User: I want to learn what makes a binder better against one target, the DUF7660 domain-containing protein from Bacteria. Here are the two chains to start from.
Target: MTIYMERKEINTKNDFQKFMEEIIFDFKNNKSSWENNNLKLFLEATLEYYRDIDGFYNNMNIKIDSEIPTWQLFADIITGAKYYE
Starting binder: DDEEDEDELMEKALKKMLEMNEAMSKMYKKAYAKIKEEAEEEEEEESEEEAEEAIKRLKKKMSKKHGNLFSSIIEEFADAEEED

Predicted complex (target, then binder):
Amino acid sequence: MTIYMERKEINTKNDFQKFMEEIIFDFKNNKSSWENNNLKLFLEATLEYYRDIDGFYNNMNIKIDSEIPTWQLFADIITGAKYYE
Amino acid sequence: DDEEDEDELMEKALKKMLEMNEAMSKMYKKAYAKIKEEAEEEEEEESEEEAEEAIKRLKKKMSKKHGNLFSSIIEEFADAEEED
């Protein structure tokens, strides 16, 4: 699944907590579907993708300012970190 | 305690990310509101430009803090798996 096709709006702390539960479940049960499929690879990818996420937003015409710390930004970083090289 | 597996460490790391981003979001909102309140009290054209510059500096500060938080989490949780 790509984050763009099934992206959920994450506007509140509660939205993010539900999102986080889904990510944890997916990591535990679908680890082989992740490109970054261990803790170290995934966490390093969060930083790398955070640094590059403006490129993704521009390419997809998503109007999010990566310099504003929002729940949506954080969720997008986590979702992309599953697959970001 | 010394038998934490990768799934438990992932959960802890994500919970810490949640707490840190909540704190950053609250700090951003407070600082942003302060900048706008000060600009409204002055009611001058130059104060609007000063507010925009202050917001840009705030965003750069938040971005730097955000990157530092990711690095800190990597050091705390990813380094635990490199001990062979």
What does the site look like?

Model: The binder lays two helices across a mostly helical face of the target. That face is greasy in the middle, with Phe16, Met20, Ile24, Phe42, Leu43, Leu47 and Phe74, and has lysines such as Lys13, Lys28, Lys31 and Lys40 around it. A loop running from Asp65 to Thr70 adds an acidic residue and a proline. In the starting model, helix 1 of the binder covers the Phe16 to Phe42 side and reaches the loop with Tyr28. Helix 2 covers Leu43, Leu47 and Tyr50, and its Lys59 pairs with target Asp65.

User: How do we know what a change does?

Model: Each effect given here rests on an interface score from a structure prediction model; the structures are computed too, and nothing has been measured. Whether any of these designs really binds is unknown. Each candidate is compared with the parent, the best design so far.

User: Take a candidate with glutamine in place of Glu11 and lysine in place of Tyr28, both on helix 1. What happens?

Model: It is predicted to be very harmful, so the parent stays as it was. In the parent, Glu11 lies against target Ile24, and Tyr28 rests on Ile68 and Pro69 of the loop. For the candidate, the model cannot settle on a way to dock the binder, so there are no new contacts to compare. Losing an aromatic ring beside Ile68 and Pro69 may be part of the reason, but the two changes are not separated.

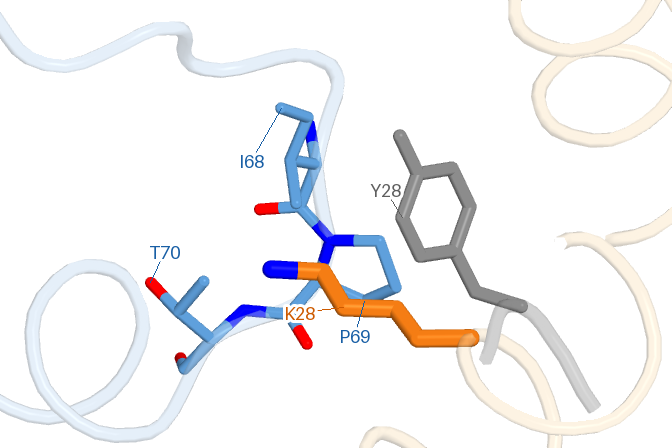
Lysine (orange) in place of the binder's Tyr28 (gray), laid onto the earlier pose beside target Ile68, Pro69 and Thr70 (blue). Dashes in these pictures mark polar contacts in a single prediction; only those that persist from model to model count as bonds in the text.

User: And glutamate in place of Gly67, on helix 2?

Model: This change is expected to help, and it is carried into the parent. Glycine has no side chain and makes only slight contact with target Leu47 and Tyr50. Glu67 packs against both and forms a salt bridge with target Arg51. Asp79 also gains a salt bridge with Lys40, while the hydrogen bond from the backbone of Ser63 to Tyr50 disappears. The likely reason is charge: an acid now sits beside a basic residue that had no partner there.

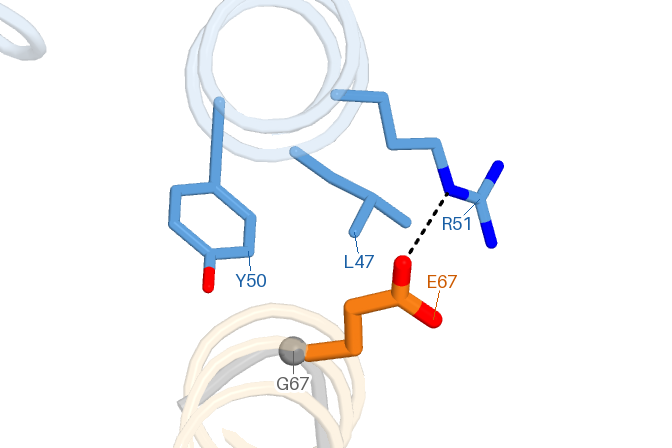
Glutamate in place of the binder's Gly67, with target Leu47, Tyr50 and Arg51.

User: Next, methionine in place of Asn21 on helix 1, with leucine in place of Phe70 on helix 2.

Model: Together they are predicted to be helpful, and both join the parent. Asn21 touches target Trp71 and Phe74; Met21 touches Phe16 and Phe74 instead. Leu70 keeps Thr46, Leu47 and Tyr50 but gives up Phe74 and Ile77, which the larger phenylalanine reached. A greasy side chain probably suits the phenylalanines around position 21 better than a polar one, though nothing here shows which change matters more.

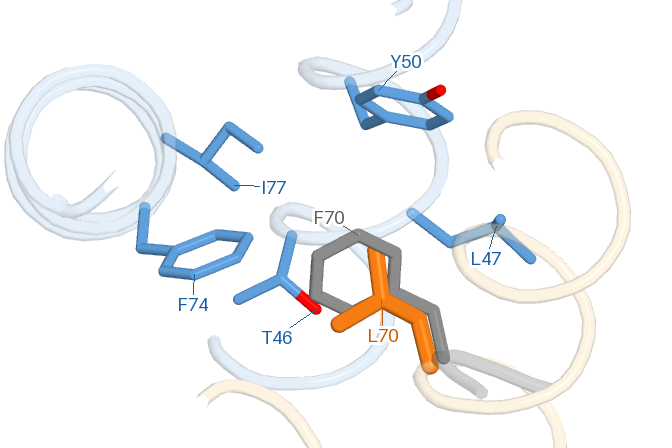
Leucine in place of the binder's Phe70, with target Thr46, Leu47, Tyr50, Phe74 and Ile77.

User: What about phenylalanine in place of Leu14, leucine in place of Tyr28 and leucine in place of His66?

Model: That candidate is expected to hurt badly, and the parent is kept. Phe14 actually touches more of the target, adding Ile23 and Phe42 to Met20 and Ile24. Leu28 keeps Pro69 but loses Ile68, and Leu66 keeps Tyr50 and Phe74 but loses Leu73. These modest losses do not explain so large a drop, and the three changes cannot be told apart.

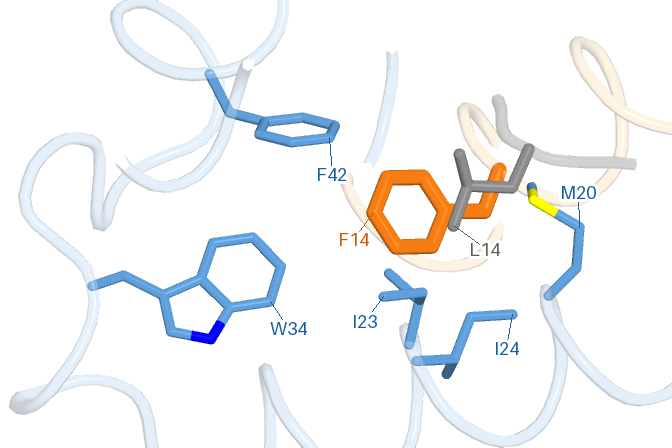
Phenylalanine in place of the binder's Leu14, with target Met20, Ile23, Ile24, Trp34 and Phe42.

User: Now histidine in place of Ser25 on helix 1, and isoleucine in place of His66 on helix 2.

Model: The pair is predicted to be harmless, with no real gain, so the parent does not change. The side chain of Ser25 hydrogen-bonds to the backbone of target Pro69. His25 keeps that bond and adds a hydrogen bond and packing with Trp71. Ile66 stays on Tyr50 and Phe74, swapping Leu73 for Pro69. The extra contacts at position 25 do not show up as a predicted benefit here.

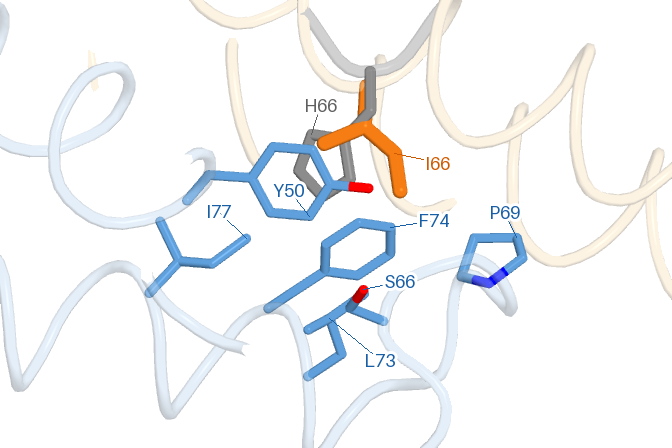
Isoleucine in place of the binder's His66, with target Tyr50, Ser66, Pro69, Leu73, Phe74 and Ile77.

User: Try three on helix 1: glycine in place of Asp7, isoleucine in place of Leu9 and methionine in place of Glu22.

Model: As a set they are predicted to be harmful, and the parent stays. Asp7 has a salt bridge with target Lys31, and Glu22 has one with Lys13; both are lost. Ile9 still packs on Leu39, and Met22 still lies against Lys13 and Trp71. Removing acids that face lysines is a plausible cause, but the candidate does not say which loss counts.

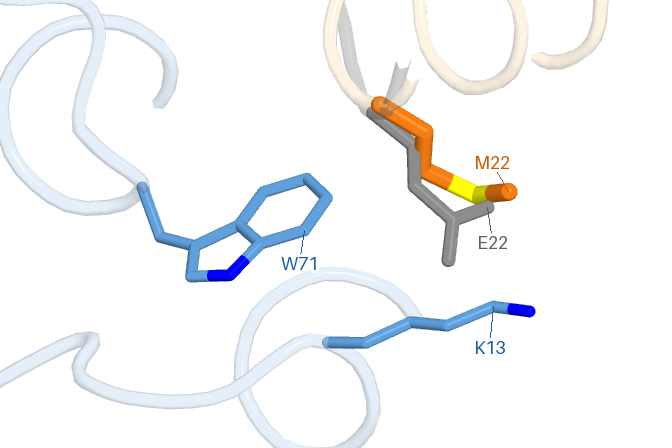
Methionine in place of the binder's Glu22, with target Lys13 and Trp71.

User: Then methionine in place of Leu18, histidine in place of Ser25 and tryptophan in place of Tyr28, again all on helix 1.

Model: This trio is expected to help, and all three changes enter the parent. Met18 holds Phe16 and Gln17 and adds Met20. His25 keeps its bond to the backbone of Pro69 and gains a hydrogen bond to Trp71, with packing on Trp71 and Phe74. Trp28 stays on Ile68 and Pro69, as the tyrosine did. The model also loses the salt bridges from Glu6 to Lys31 and from Glu22 to Lys13, so the gain comes in spite of those. Larger side chains at 25 and 28 may cover the loop side better, but the credit is shared.

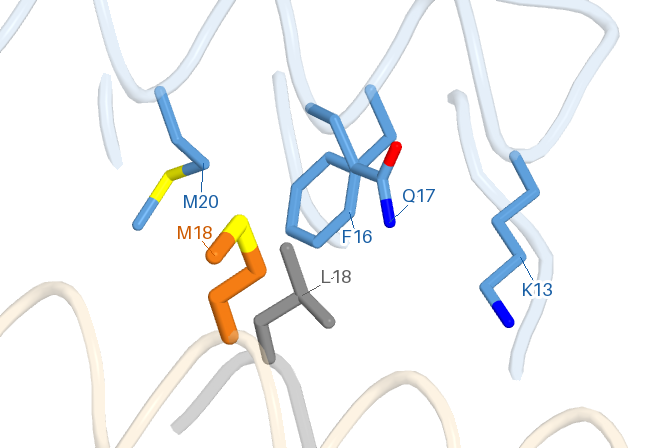
Methionine in place of the binder's Leu18, with target Lys13, Phe16, Gln17 and Met20.

User: With that parent, what do alanine in place of Leu14 and valine in place of Glu22 do?

Model: They are predicted to be harmless together, and the parent is unchanged. Ala14 is smaller and keeps only Ile24, losing Met20 and Phe42. Val22 still packs on Lys13 and Trp71 but drops the hydrogen bond Glu22 now makes to Gln17. Glu6 regains its salt bridge with Lys31, which might offset some of the loss.

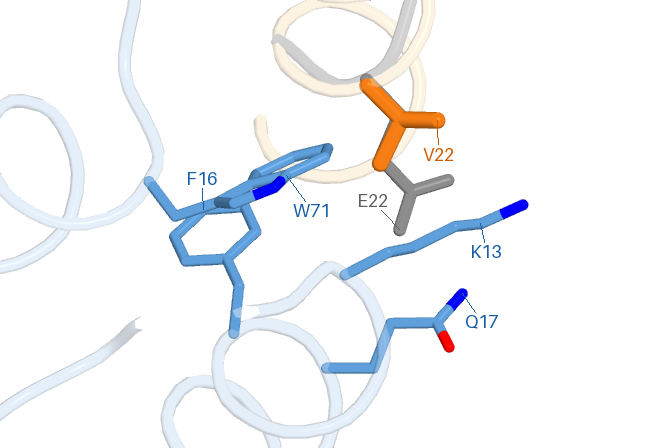
Valine in place of the binder's Glu22, with target Lys13, Phe16, Gln17 and Trp71.

User: And lysine in place of Glu81, out in the loop after helix 2?

Model: The charge reversal makes next to no predicted difference, so the parent stays. Neither Glu81 nor Lys81 holds a steady contact with the target, which probably explains it.

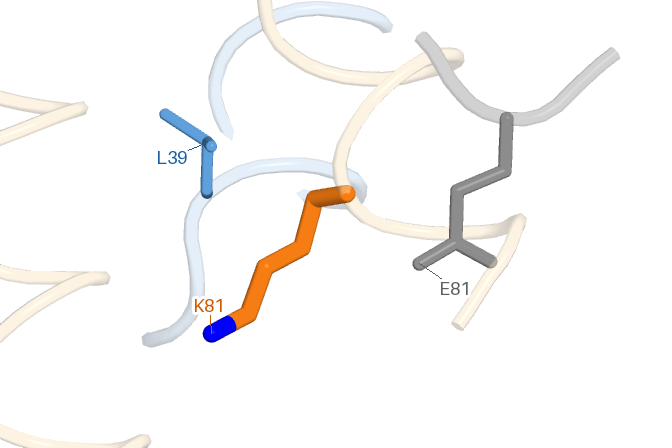
Lysine in place of the binder's Glu81, with the old binder laid onto the new pose near target Leu39.

User: Aspartate in place of Glu6, arginine in place of Lys15 and leucine in place of Ala78?

Model: Overall this is expected neither to help nor to hurt, and the parent is kept. Asp6 is shorter and loses the hydrogen bond that the side chain of Glu6 makes to the backbone of target Leu39. Arg15 keeps Ile24 and gains a salt bridge with target Glu21. Leu78 reaches Leu39 and Leu43 as well as Lys40. Gains and losses may simply balance.

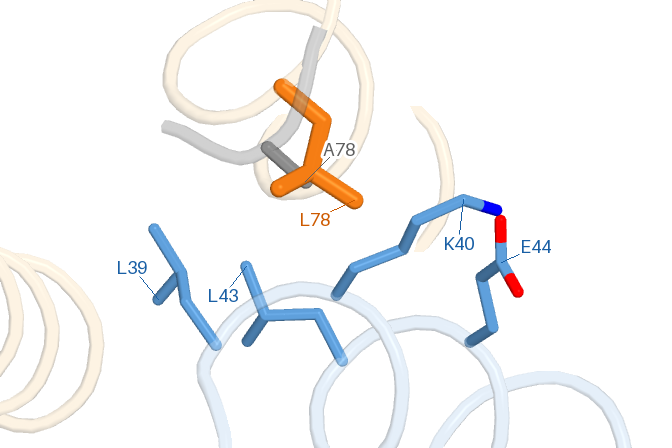
Leucine in place of the binder's Ala78, with target Leu39, Lys40, Leu43 and Glu44.

User: Next, aspartate in place of Glu11, leucine in place of Met62 and asparagine in place of Asp79.

Model: That combination is predicted to be harmful, so the parent carries on without it. Asp11 keeps its salt bridge with Lys28 but no longer packs along it. Leu62 loses Pro69, the only target residue Met62 touches. Asn79 has no charge and gives up the salt bridge with Lys40. Each is a small loss, and the candidate does not reveal which one weighs most.

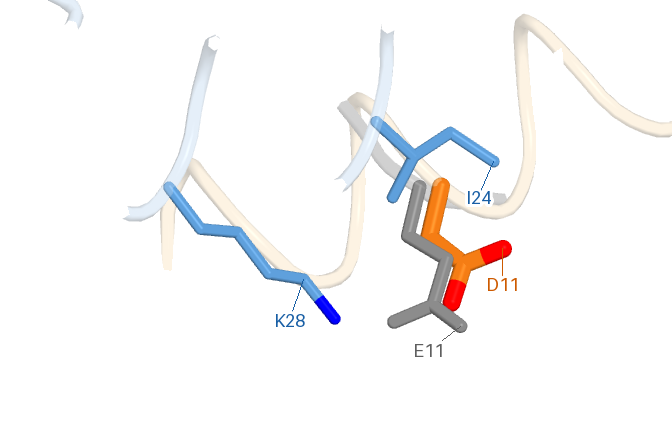
Aspartate in place of the binder's Glu11, with target Ile24 and Lys28.

User: Isoleucine in place of Leu9, methionine in place of Trp28 and leucine in place of Phe77?

Model: Here the prediction is very harmful, and the parent stays. Met28 keeps Pro69 but loses Ile68, Ile9 only grazes Leu39, and Leu77 gains Leu43. Glu6 also comes away from Asn38 and Leu39. Losing the broad aromatic ring at 28 is a reasonable suspect, since leucine and lysine there also appear in candidates predicted to do very badly, but always with other changes.

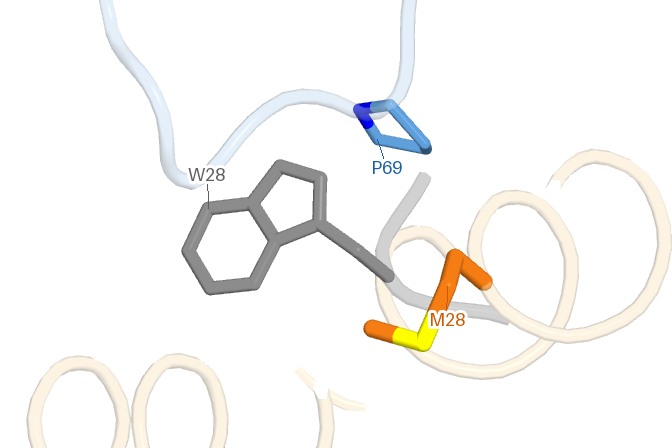
Methionine in place of the binder's Trp28, with the old binder laid onto the new pose near target Pro69.

User: What if leucine replaces Ala78 and asparagine replaces Asp79, with nothing else?

Model: The two are predicted to be harmless, and the parent is unchanged. Leu78 packs on Leu39, Lys40, Leu43 and Glu44, while Asn79 loses the salt bridge with Lys40. Asp79 also sits near target Glu44, a like charge, so its removal may cost little.

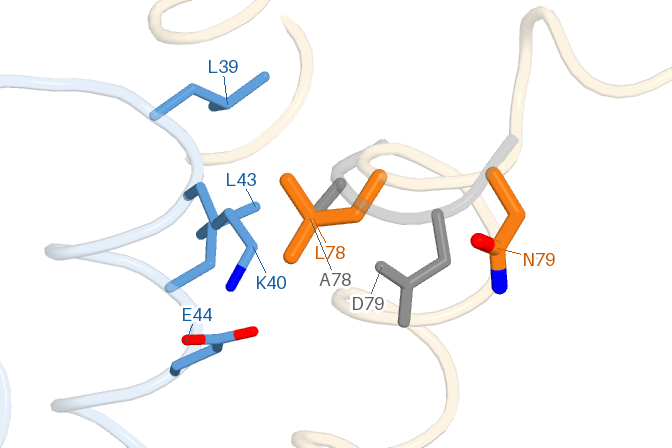
Leucine in place of the binder's Ala78 and asparagine in place of Asp79, with target Leu39, Lys40, Leu43 and Glu44.

User: And isoleucine in place of His66 alone?

Model: On its own, this change is expected to be harmless; the parent keeps histidine. Ile66 still packs on Tyr50 and Phe74, trading Leu73 for Pro69. The spot seems to accept either side chain, probably because both can fill space beside these residues.

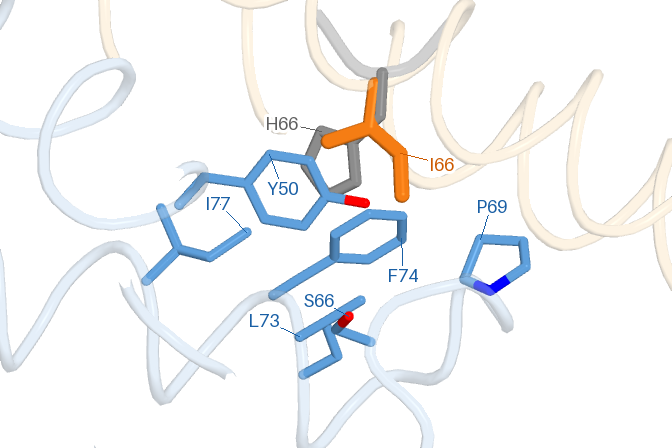
Isoleucine alone in place of the binder's His66, with target Tyr50, Ser66, Pro69, Leu73, Phe74 and Ile77.

User: Aspartate in place of Leu14, also alone?

Model: It is predicted to be very harmful, and the parent keeps leucine. Leu14 sits among target Met20, Ile24 and Phe42. With Asp14 the model finds no docking it can trust. The likely reason is that a charged group is poorly suited to greasy surroundings, whereas the small but apolar alanine was tolerated beside another change.

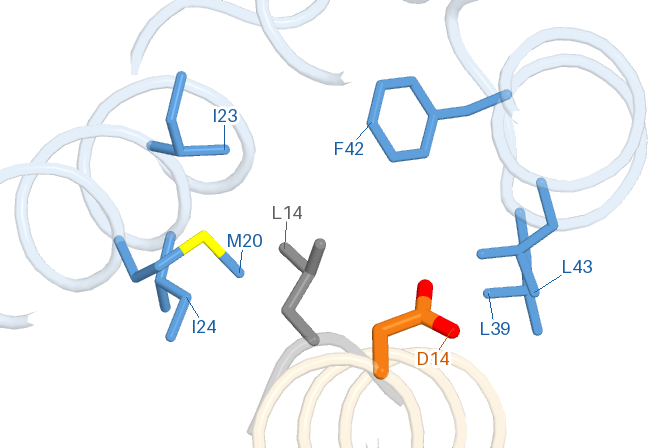
Aspartate in place of the binder's Leu14, laid onto the earlier pose among target Met20, Ile23, Ile24, Leu39, Phe42 and Leu43.

User: Isoleucine in place of His66 again, now with lysine in place of Asn68?

Model: This candidate is predicted to be harmless, and the parent stays. Ile66 makes the same exchange as before. Neither Asn68 nor Lys68 holds a steady contact with the target, so the added charge probably has little to act on.

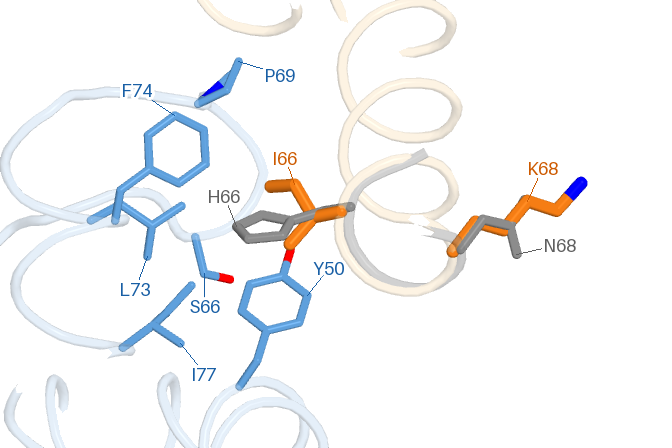
Isoleucine in place of the binder's His66, in the candidate that also has lysine in place of Asn68, with target Tyr50, Ser66, Pro69, Leu73, Phe74 and Ile77.

User: Leucine in place of Lys59, on helix 2?

Model: This single change is expected to hurt badly, so lysine stays in the parent. Leu59 still packs on target Glu67 and Ile68, but the salt bridge with Asp65 is gone. That points to charge: leucine can fill the space but cannot pair with an acid.

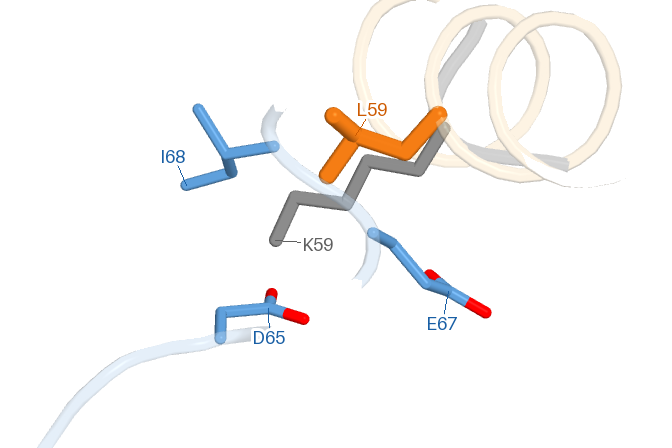
Leucine in place of the binder's Lys59, with target Asp65, Glu67 and Ile68.

User: Isoleucine in place of both Glu22 and His66?

Model: The double change is predicted to be harmless, and the parent is kept. Ile22 loses the hydrogen bond to Gln17 but packs on Lys13, Phe16, Gln17 and Trp71. Ile66 behaves as it does alone. Wider packing may make up for the lost polar contact at 22.

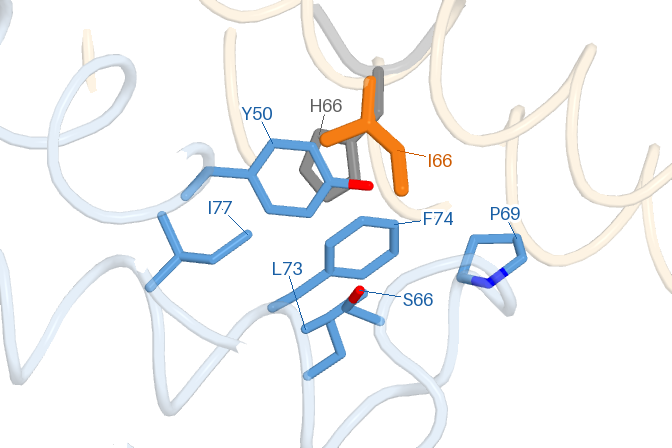
Isoleucine in place of the binder's His66, in the candidate that also has isoleucine in place of Glu22, with target Tyr50, Ser66, Pro69, Leu73, Phe74 and Ile77.

User: Isoleucine in place of Lys15, leucine in place of Lys60 and arginine in place of Asp79?

Model: Taken together they are predicted to be harmless, and the parent does not change. Leu60 loses a salt bridge with target Glu67, Arg79 loses the one with Lys40, and Ile15 only brushes Ile24. These pairings, unlike the one at Lys59, appear to matter little to the prediction.

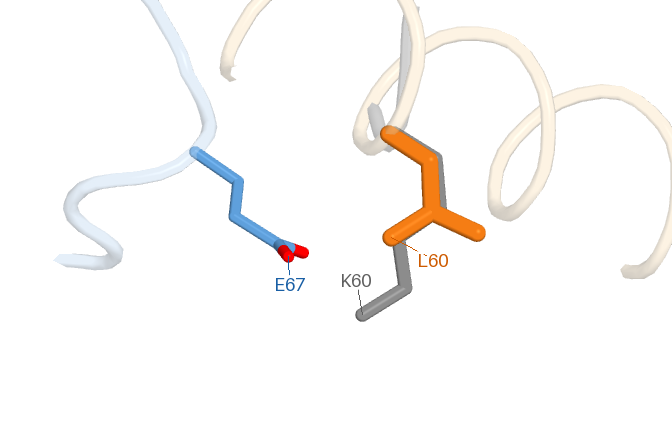
Leucine in place of the binder's Lys60, with target Glu67.

User: So which design comes out best?

Model: The parent as it now stands, with Met18, Met21, His25, Trp28, Glu67 and Leu70. It is predicted to be far better than the starting design.
Final binder: DDEEDEDELMEKALKKMMEMMEAMHKMWKKAYAKIKEEAEEEEEEESEEEAEEAIKRLKKKMSKKHENLLSSIIEEFADAEEED

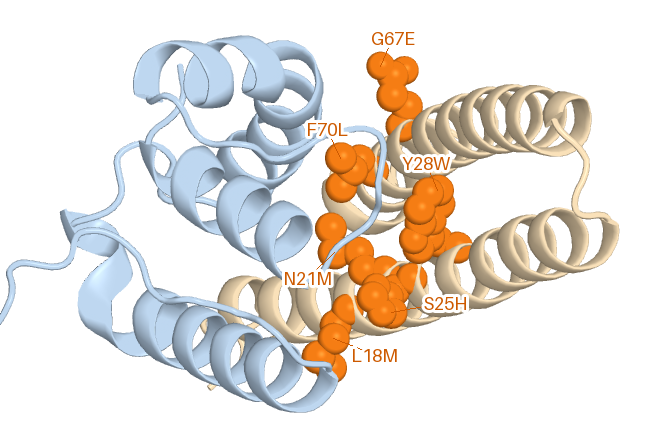
The whole final complex, with the target in pale blue, the binder in pale orange and the side chains that differ from the start as orange spheres.

User: What does this target want from a binder, then?

Model: The predictions favor a greasy core with well-placed charges around it. The clearest single-change lessons are at three binder positions. Position 59 wants a positive side chain for target Asp65. Position 14 should not be acidic, because it faces Met20, Ile24 and Phe42; leucine serves well, and alanine is tolerated in company. Position 67 gains from glutamate, which can reach Arg51 and pack on Tyr50.

Other lessons carry more doubt because the changes came together. Position 28 seems to want a broad aromatic ring against Ile68 and Pro69: tryptophan is in a helpful set, while lysine, leucine and methionine are each in a very harmful one. Methionine at 18 and 21, histidine at 25 and leucine at 70 also belong to helpful sets. Acids at 7 and 11 near Lys31 and Lys28 look worth keeping, as does Met62 on Pro69, but none was tested alone.

Some positions are forgiving. Position 66 takes histidine or isoleucine, and 22 takes valine or isoleucine in the later parent. Changes at 15, 60, 68, 78 and 81 bring little predicted effect in the candidates tried. So the predictions favor protecting the greasy center, the Asp65 pairing and the aromatic contact with the loop first, and not counting every salt bridge as equally valuable.